Editing a nanobody against YjbR

The target is the YjbR protein from Thermomonospora: MSYEGRHAAGKSDQSVPTGDRRTFLAVLDEVVRSRPGLACGIVTRQGVPVLHVINAEMPRYGTEVGADFADGDWWYTWAVSGDRIGPVGDAEGARNALVRALKANGWTR

The starting nanobody, numbered sequentially along its chain, is: QVQLVESGGGLVQPGGSLRLSCAASGRQSKLSAMNWVRQPPGKGLEWVSGIEAKPYEETYADSVEGRFTIIRDNDKKMVYLQMTSLKTEDTAVYYCARTFLNYQYASYEGQGTQVTVSS

Every structure and effect here is computed, from comparisons of predicted interfaces, and none is measured.

What happens on changing the nanobody's tyrosine 105 to lysine, when the starting design has no reliable position on YjbR? Predicted affinity rises, and this becomes the parent sequence, the base for further edits. Lys105 grazes target Glu57, so attraction between opposite charges may help.

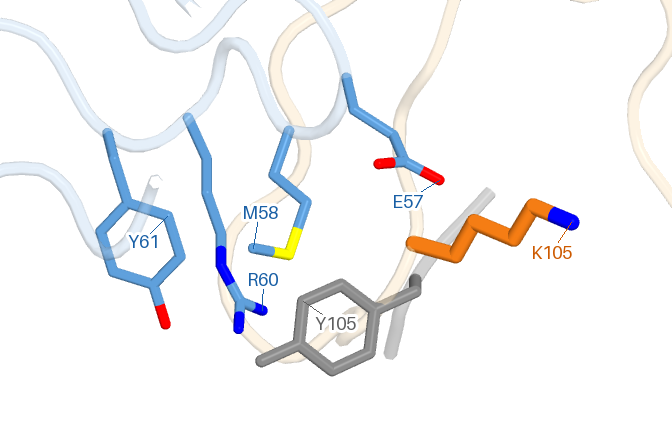
Tyrosine 105 (old, gray) to lysine (new, orange), with target Glu57, Met58 and Arg60 in blue. These views use one predicted model apiece and draw its polar contacts as dashes; the discussion ignores those that don't recur across predictions.

What about threonine 59 to asparagine, asparagine 102 to aspartate, tyrosine 103 to phenylalanine and serine 107 to asparagine? Only Thr59 reaches the target, brushing its Arg45. The predicted effect is negative, so the parent sequence stays. The variant cannot be placed reliably, leaving the cause unclear.

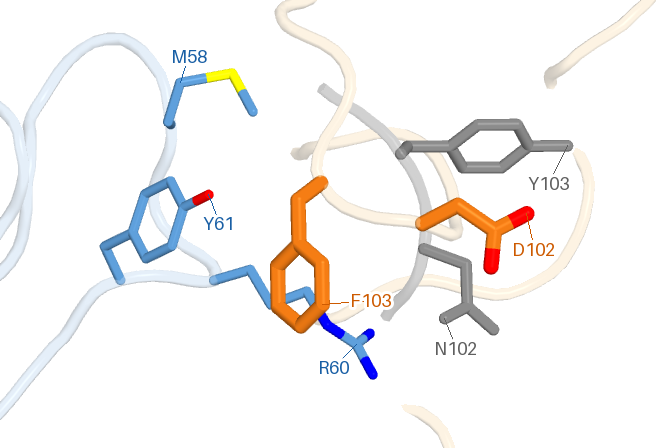
Tyrosine 103 to phenylalanine and asparagine 102 to aspartate, with target Met58, Arg60 and Tyr61.

Ala106 lightly touches target Glu57, so what does alanine 106 to isoleucine do? Predicted affinity falls sharply, and alanine stays. No dependable pose remains, perhaps because a branched side chain crowds the target loop.

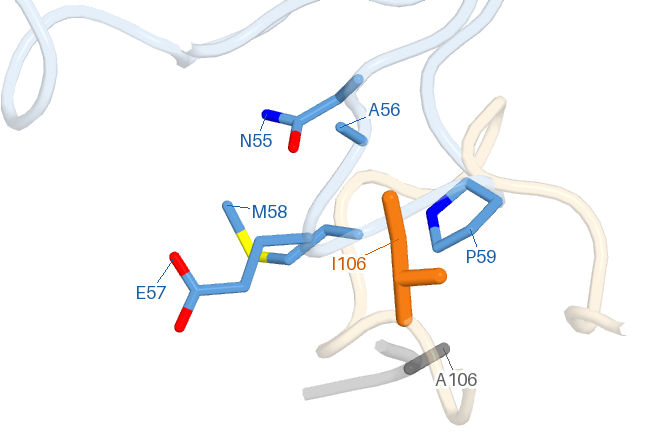
Alanine 106 to isoleucine, overlaid on the earlier pose, with target Asn55 through Pro59.

How do glutamate 57 to serine, glutamine 104 to tyrosine and serine 107 to threonine fare? The nanobody's Glu57 and Gln104 skim target Arg45 and Met58 respectively, while Ser107 has no regular partner. Predicted affinity holds about level, and the edits are dropped. Tyr104 rests against Met58 and Thr107 grazes target Glu57, but Ser57 loses contact and nanobody Ala97 stops packing on target Pro59, possibly cancelling the gains.

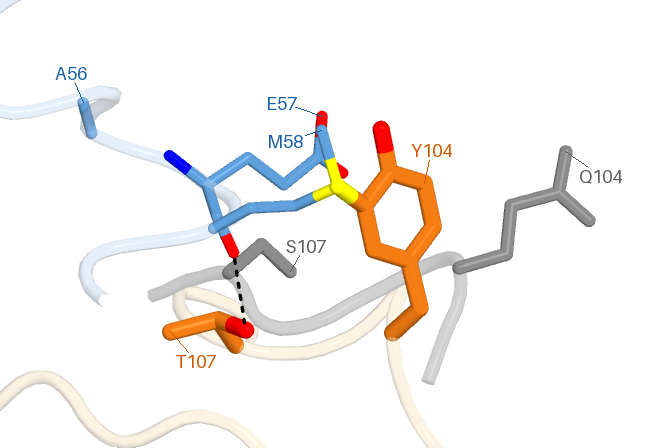
Glutamine 104 to tyrosine and serine 107 to threonine, overlaid in the new pose, with target Glu57 and Met58.

What does alanine 106 to leucine do at the light contact with target Glu57? It is predicted to diminish binding and is discarded. The pose becomes uncertain, as with isoleucine, suggesting that bulky hydrophobic groups suit this acidic neighbor poorly.

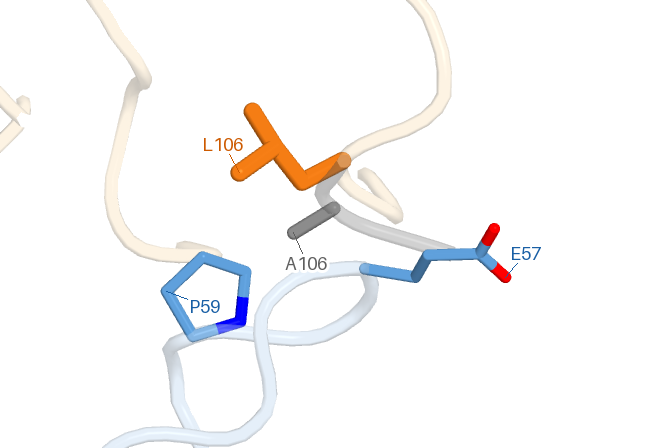
Alanine 106 to leucine, with target Glu57 and Pro59.

What follows from threonine 99 to leucine, tyrosine 103 to leucine and lysine 105 to tyrosine? Thr99 lies against target Pro59 and Arg60, Tyr103 has no stable contact, and Lys105 grazes target Glu57. Predicted affinity falls steeply, and nothing is kept. The pose is unreliable. Undoing the lysine may contribute, though this step cannot separate the edits.

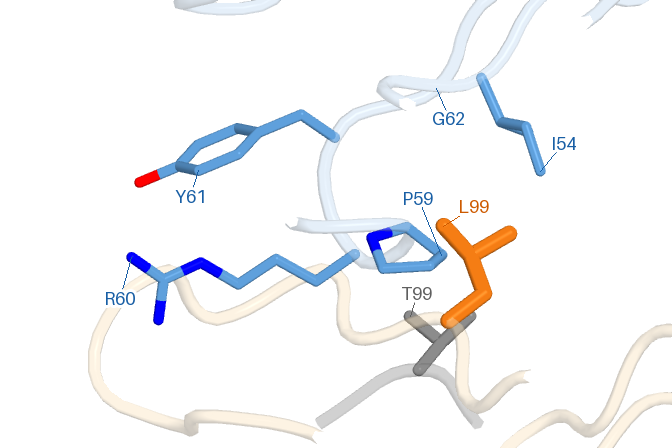
Threonine 99 to leucine, overlaid on the earlier pose, with target Ile54, Pro59 and Arg60.

What of threonine 99 to arginine, tyrosine 103 to arginine and serine 107 to aspartate, where only Thr99 touches the target, at Pro59 and Arg60? Together they are predicted to boost binding greatly, and they enter the parent sequence. Arg99 lies along target Arg60, Asp107 brushes target Glu57, and Arg103 finds no steady partner. These like-charge pairings do not readily explain the gain.

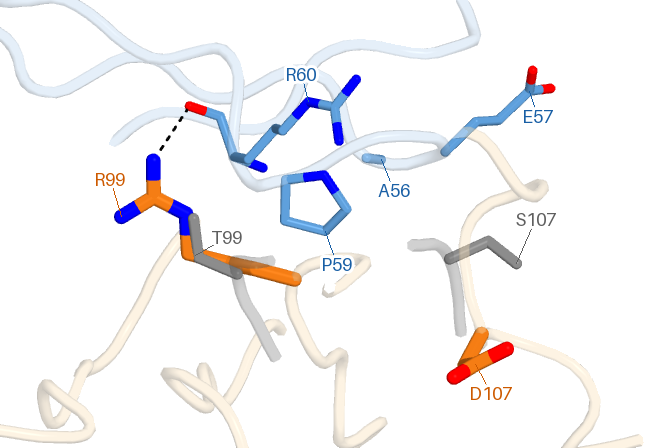
Threonine 99 to arginine and serine 107 to aspartate, with target Glu57, Pro59 and Arg60.

How does the design respond to arginine 99 to threonine, phenylalanine 100 to leucine and arginine 103 to leucine? Arg99 leans on target Arg60, Phe100 skims target Glu57, and Arg103 is unpartnered. It is predicted to bind far more weakly, so all three are rejected. No trustworthy pose remains to show why.

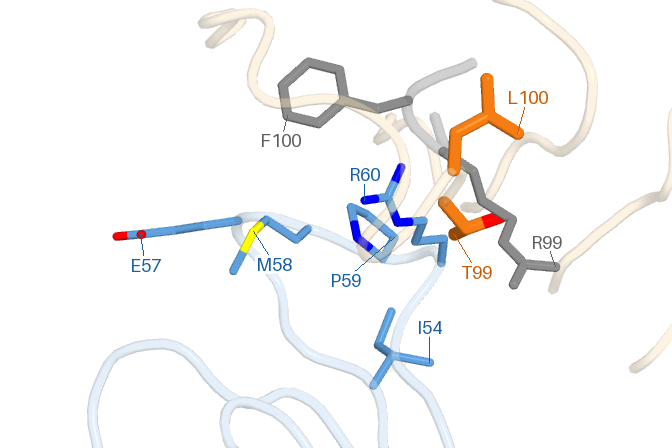
Arginine 99 to threonine and phenylalanine 100 to leucine, overlaid on the earlier pose, with target Glu57 through Arg60.

And arginine 99 to threonine alone, at the contact with target Arg60? The predicted effect is strongly negative, and arginine stays. Thr99 only brushes target Pro59 and Arg60, while nanobody Asn35 and Trp47 lose their packing on target Ile54. In this particular sequence, the longer side chain seems to help seat the wider interface.

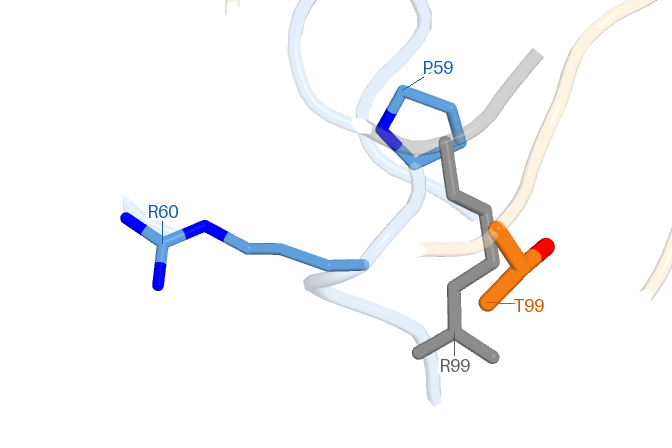
Arginine 99 to threonine, with target Pro59 and Arg60.

Arg98 just reaches target Pro59, so what comes of arginine 98 to leucine? Predicted affinity rises, and the parent sequence takes the edit. Leu98 makes the same faint contact, which explains little. Removing a positive charge beside Arg99 may favor the nanobody loop's bound shape.

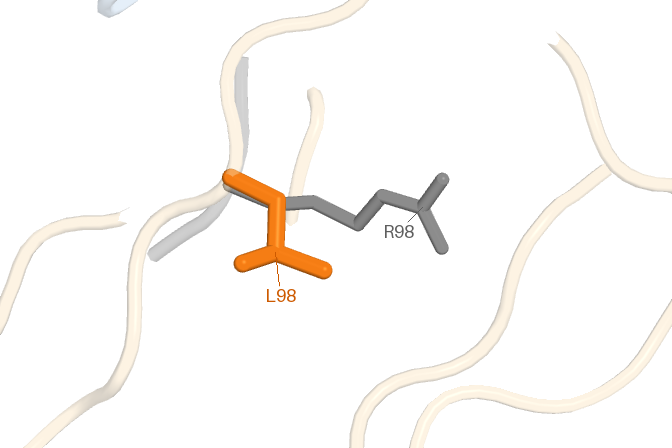
Arginine 98 to leucine, with no target residue close enough to draw.

What about glutamate 52 to serine, glutamine 104 to arginine and aspartate 107 to threonine? Only Asp107 meets the target, skimming its Glu57, Met58 and Pro59. Predicted affinity falls, and the edits are dropped. None of the new residues holds a contact, although nanobody Val37 now packs against target Ala39. Losing touch with the target loop may contribute.

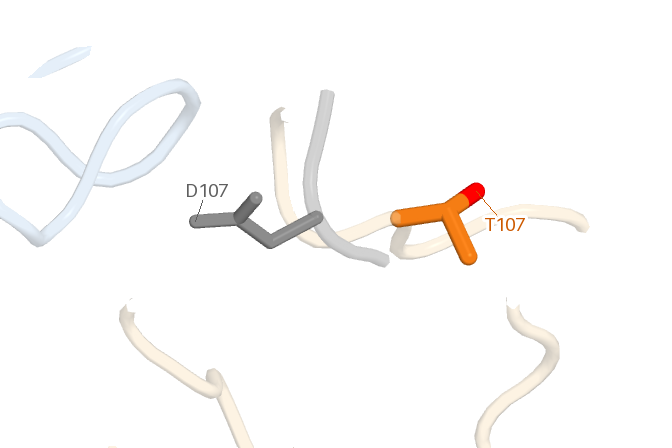
Aspartate 107 to threonine, overlaid in the new pose, with no target residue close enough to draw.

What happens with glutamate 58 to threonine, arginine 103 to serine and glutamine 104 to arginine? Of these, only Arg103 now touches the target, faintly, at Arg60. Predicted affinity is about unchanged, and the parent sequence stands. Ser103 loses that touch while Arg104 grazes target Glu57, plausibly an even trade.

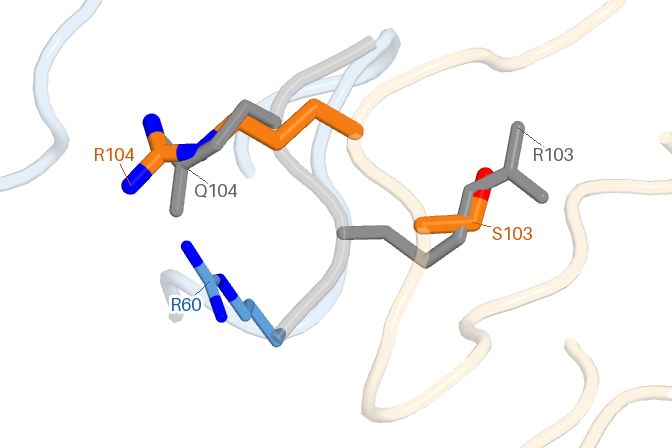
Glutamine 104 to arginine and arginine 103 to serine, with target Arg60.

How do asparagine 35 to valine, arginine 99 to glutamine and alanine 106 to lysine fare? Asn35 sits against target Ile54, Arg99 against target Pro59 and Arg60, and Ala106 brushes target Glu57. The predicted effect is roughly neutral, and none is kept. Val35, Gln99 and Lys106 pack against target Pro59, Arg60 and Glu57 respectively, while nanobody Ala97 loses its packing on Pro59. Lysine's charge may suit Glu57 in a way that leucine and isoleucine cannot.

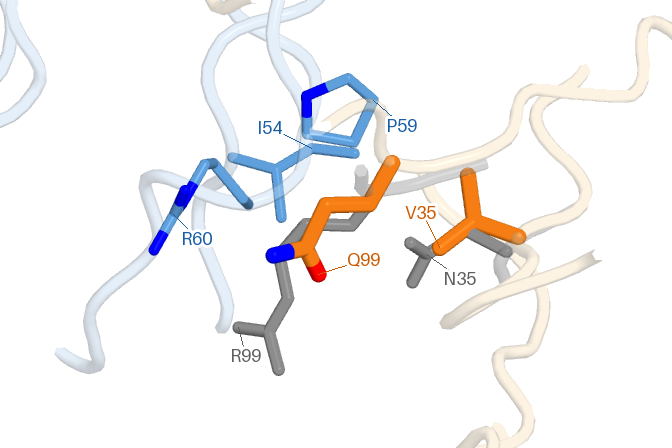
Arginine 99 to glutamine and asparagine 35 to valine, with target Ile54, Pro59 and Arg60.

What if one step combines threonine 59 to valine, arginine 99 to threonine, alanine 106 to glycine and aspartate 107 to asparagine? Thr59 grazes target Arg45, Arg99 rests on the target's Glu57 to Arg60 stretch, and Ala106 and Asp107 skim it. The variant is predicted to bind more tightly and becomes the parent sequence.

Val59 packs against target Arg45, which gains salt bridges from nanobody Glu52 and Glu57, and nanobody Val37 meets target Ala39. Asn107 settles against target Glu57 without aspartate's repelling charge, while Thr99 and Gly106 touch that loop lightly. These gains may outweigh the loss of Arg99, costly on its own earlier, but no single edit can take the credit.

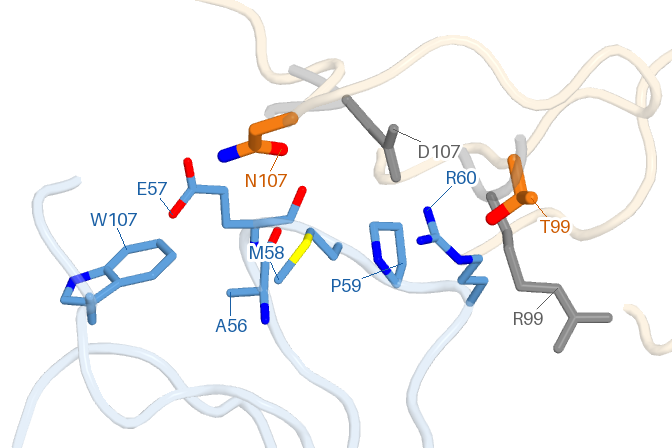
Aspartate 107 to asparagine and arginine 99 to threonine, with target Ala56 through Arg60.

Asn102 has no regular partner, so what does asparagine 102 to glutamate do? Predicted affinity hardly moves, and asparagine stays. Glu102 gains a backbone hydrogen bond to target Arg60, which may do little more than replace bonds to water.

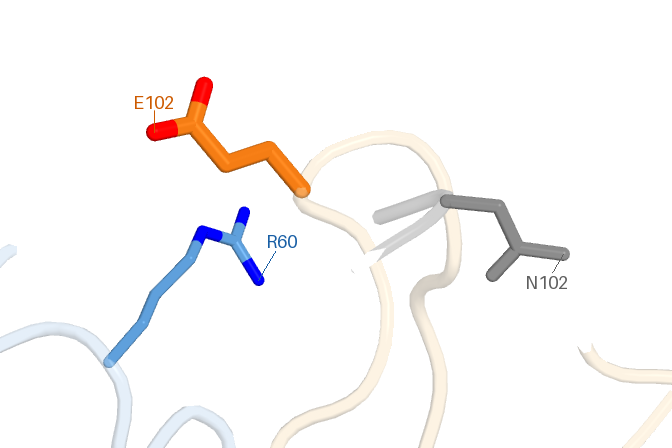
Asparagine 102 to glutamate, overlaid in the new pose, with target Arg60.

What of asparagine 35 to tyrosine, valine 59 to glutamine, threonine 99 to glutamine and arginine 103 to tryptophan? Asn35 and Val59 rest on target Ile54 and Arg45 respectively, Thr99 grazes target Pro59 and Arg60, and Arg103 grazes Arg60. The set is predicted to diminish binding and is dropped. On the target, Tyr35 meets Ile54 and Pro59, Gln59 hydrogen bonds to Arg45, and Gln99 meets Arg60, while Trp103 finds nothing steady. The pose shifts, however, and the likely costs are nanobody Glu52's salt bridge and the packing of Val37 and Trp47 on target Ala39.

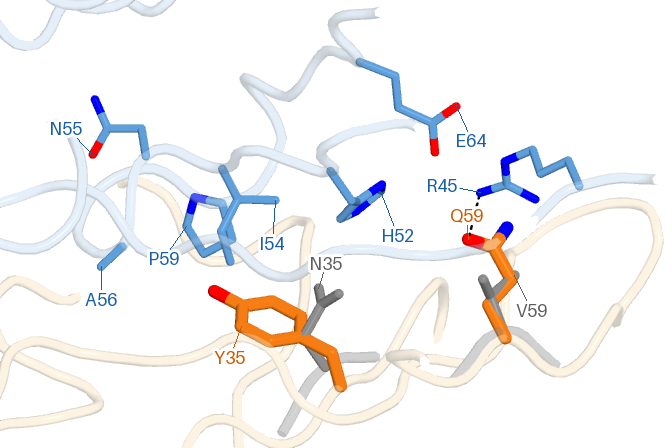
Asparagine 35 to tyrosine and valine 59 to glutamine, with target Arg45, Ile54 and Pro59.

With Val59 lying against target Arg45, what does valine 59 to aspartate bring? Predicted affinity stays much the same, and valine remains. Asp59 forms a salt bridge with Arg45 but sits near the like-charged target Glu64. Nanobody Glu52 and Glu57 lose their bridges and Asn107 its packing, so the new bridge probably just replaces others.

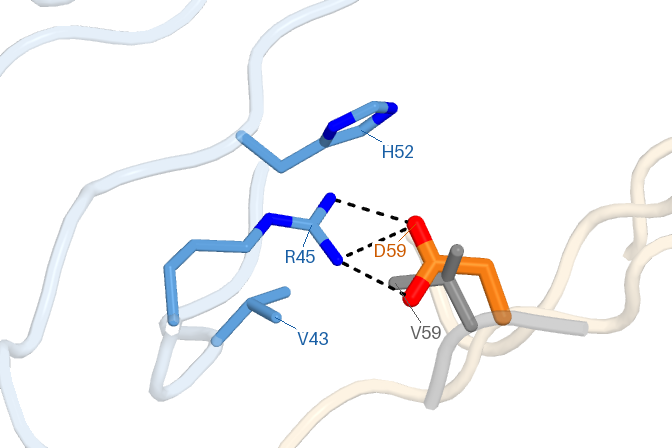
Valine 59 to aspartate, with target Val43, Arg45 and His52.

How about valine 59 to glutamine, leucine 98 to tryptophan, threonine 99 to valine and asparagine 107 to tyrosine? Val59 and Asn107 rest on target Arg45 and Glu57 respectively, while Leu98 and Thr99 skim the target loop around Pro59. Predicted affinity falls a long way, and none is kept. The nanobody docks differently, with Tyr107 against target Cys40, Val43, His52 and Ile54, Val99 on Ile54, and Gln59 and Trp98 unpartnered. The added bulk may not fit the earlier arrangement.

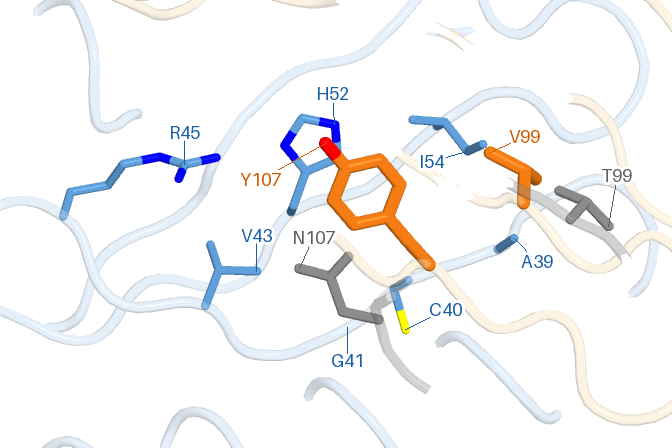
Asparagine 107 to tyrosine and threonine 99 to valine, overlaid in the new pose, with target Cys40, Val43, His52 and Ile54.

What do valine 59 to phenylalanine, leucine 98 to methionine and threonine 99 to phenylalanine do at those same contacts with target Arg45 and the Pro59 loop? The predicted effect is heavily negative, and the parent sequence stands. Phe59 lies on Arg45, Met98 grazes Pro59, and Phe99 covers Pro59 and Arg60. Despite new contacts from Trp47 and Gln104, nanobody Gly44 and Leu45 lose backbone hydrogen bonds to target Arg33, and Val37 leaves target Ala39. The rings may lever that edge away.

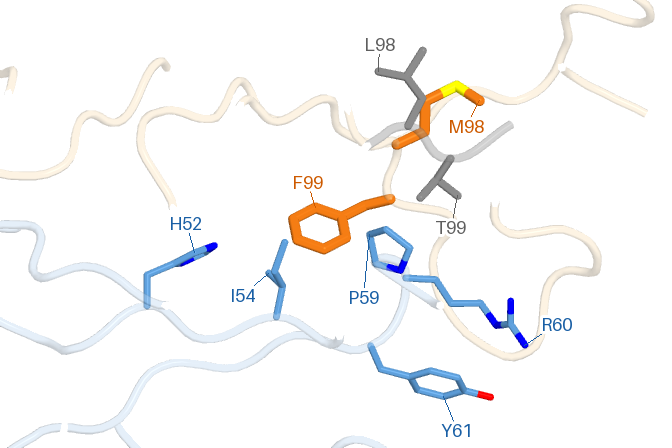
Threonine 99 to phenylalanine and leucine 98 to methionine, with target Ile54, Pro59 and Arg60.

The best design differs from the start in carrying Val59, Leu98, Arg103, Lys105, Gly106 and Asn107. It has a confidently modelled interface and is predicted to bind far more tightly than the start.

Its sequence is: QVQLVESGGGLVQPGGSLRLSCAASGRQSKLSAMNWVRQPPGKGLEWVSGIEAKPYEEVYADSVEGRFTIIRDNDKKMVYLQMTSLKTEDTAVYYCALTFLNRQKGNYEGQGTQVTVSS

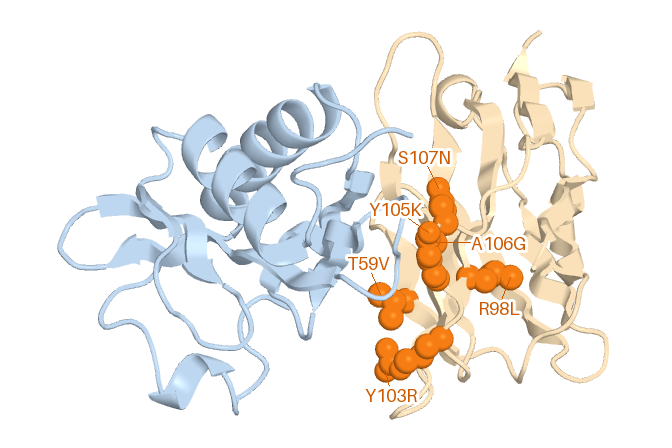
The final complex, with the target pale blue, the nanobody pale orange and side chains differing from the start as orange spheres.

The predictions favor a binder that lays its framework, the scaffold beneath its loops, against YjbR's strands. Nanobody Leu45 and Trp47 pair with the backbone of target Cys40, and hydrophobic Val37, Leu45 and Trp47 cover target Ala39, with Trp47 and Asn35 on target Ile54. Nanobody Gly44, Leu45 and Glu46 hold target Arg33, while acidic Asp62 forms a salt bridge with target Arg22 and hydrogen bonds to target Ile42 and Thr44. Apart from Asn35, these positions go unedited, so their preferences are inferred from the structure alone.

Around target Arg45, the predictions favor glutamates at nanobody positions 52 and 57 beside a compact residue at 59. Along the target's Glu57 to Arg60 loop, they favor small Ala97, leucine over arginine at 98, lysine at 105, and glycine at 106 with a neutral asparagine at 107. Position 99 depends on context, preferring arginine in one sequence and accepting threonine in another. They disfavor large hydrophobic residues at 106, and sets of bulky edits that add local contacts while disturbing the framework's hold on target Arg33 or Ala39.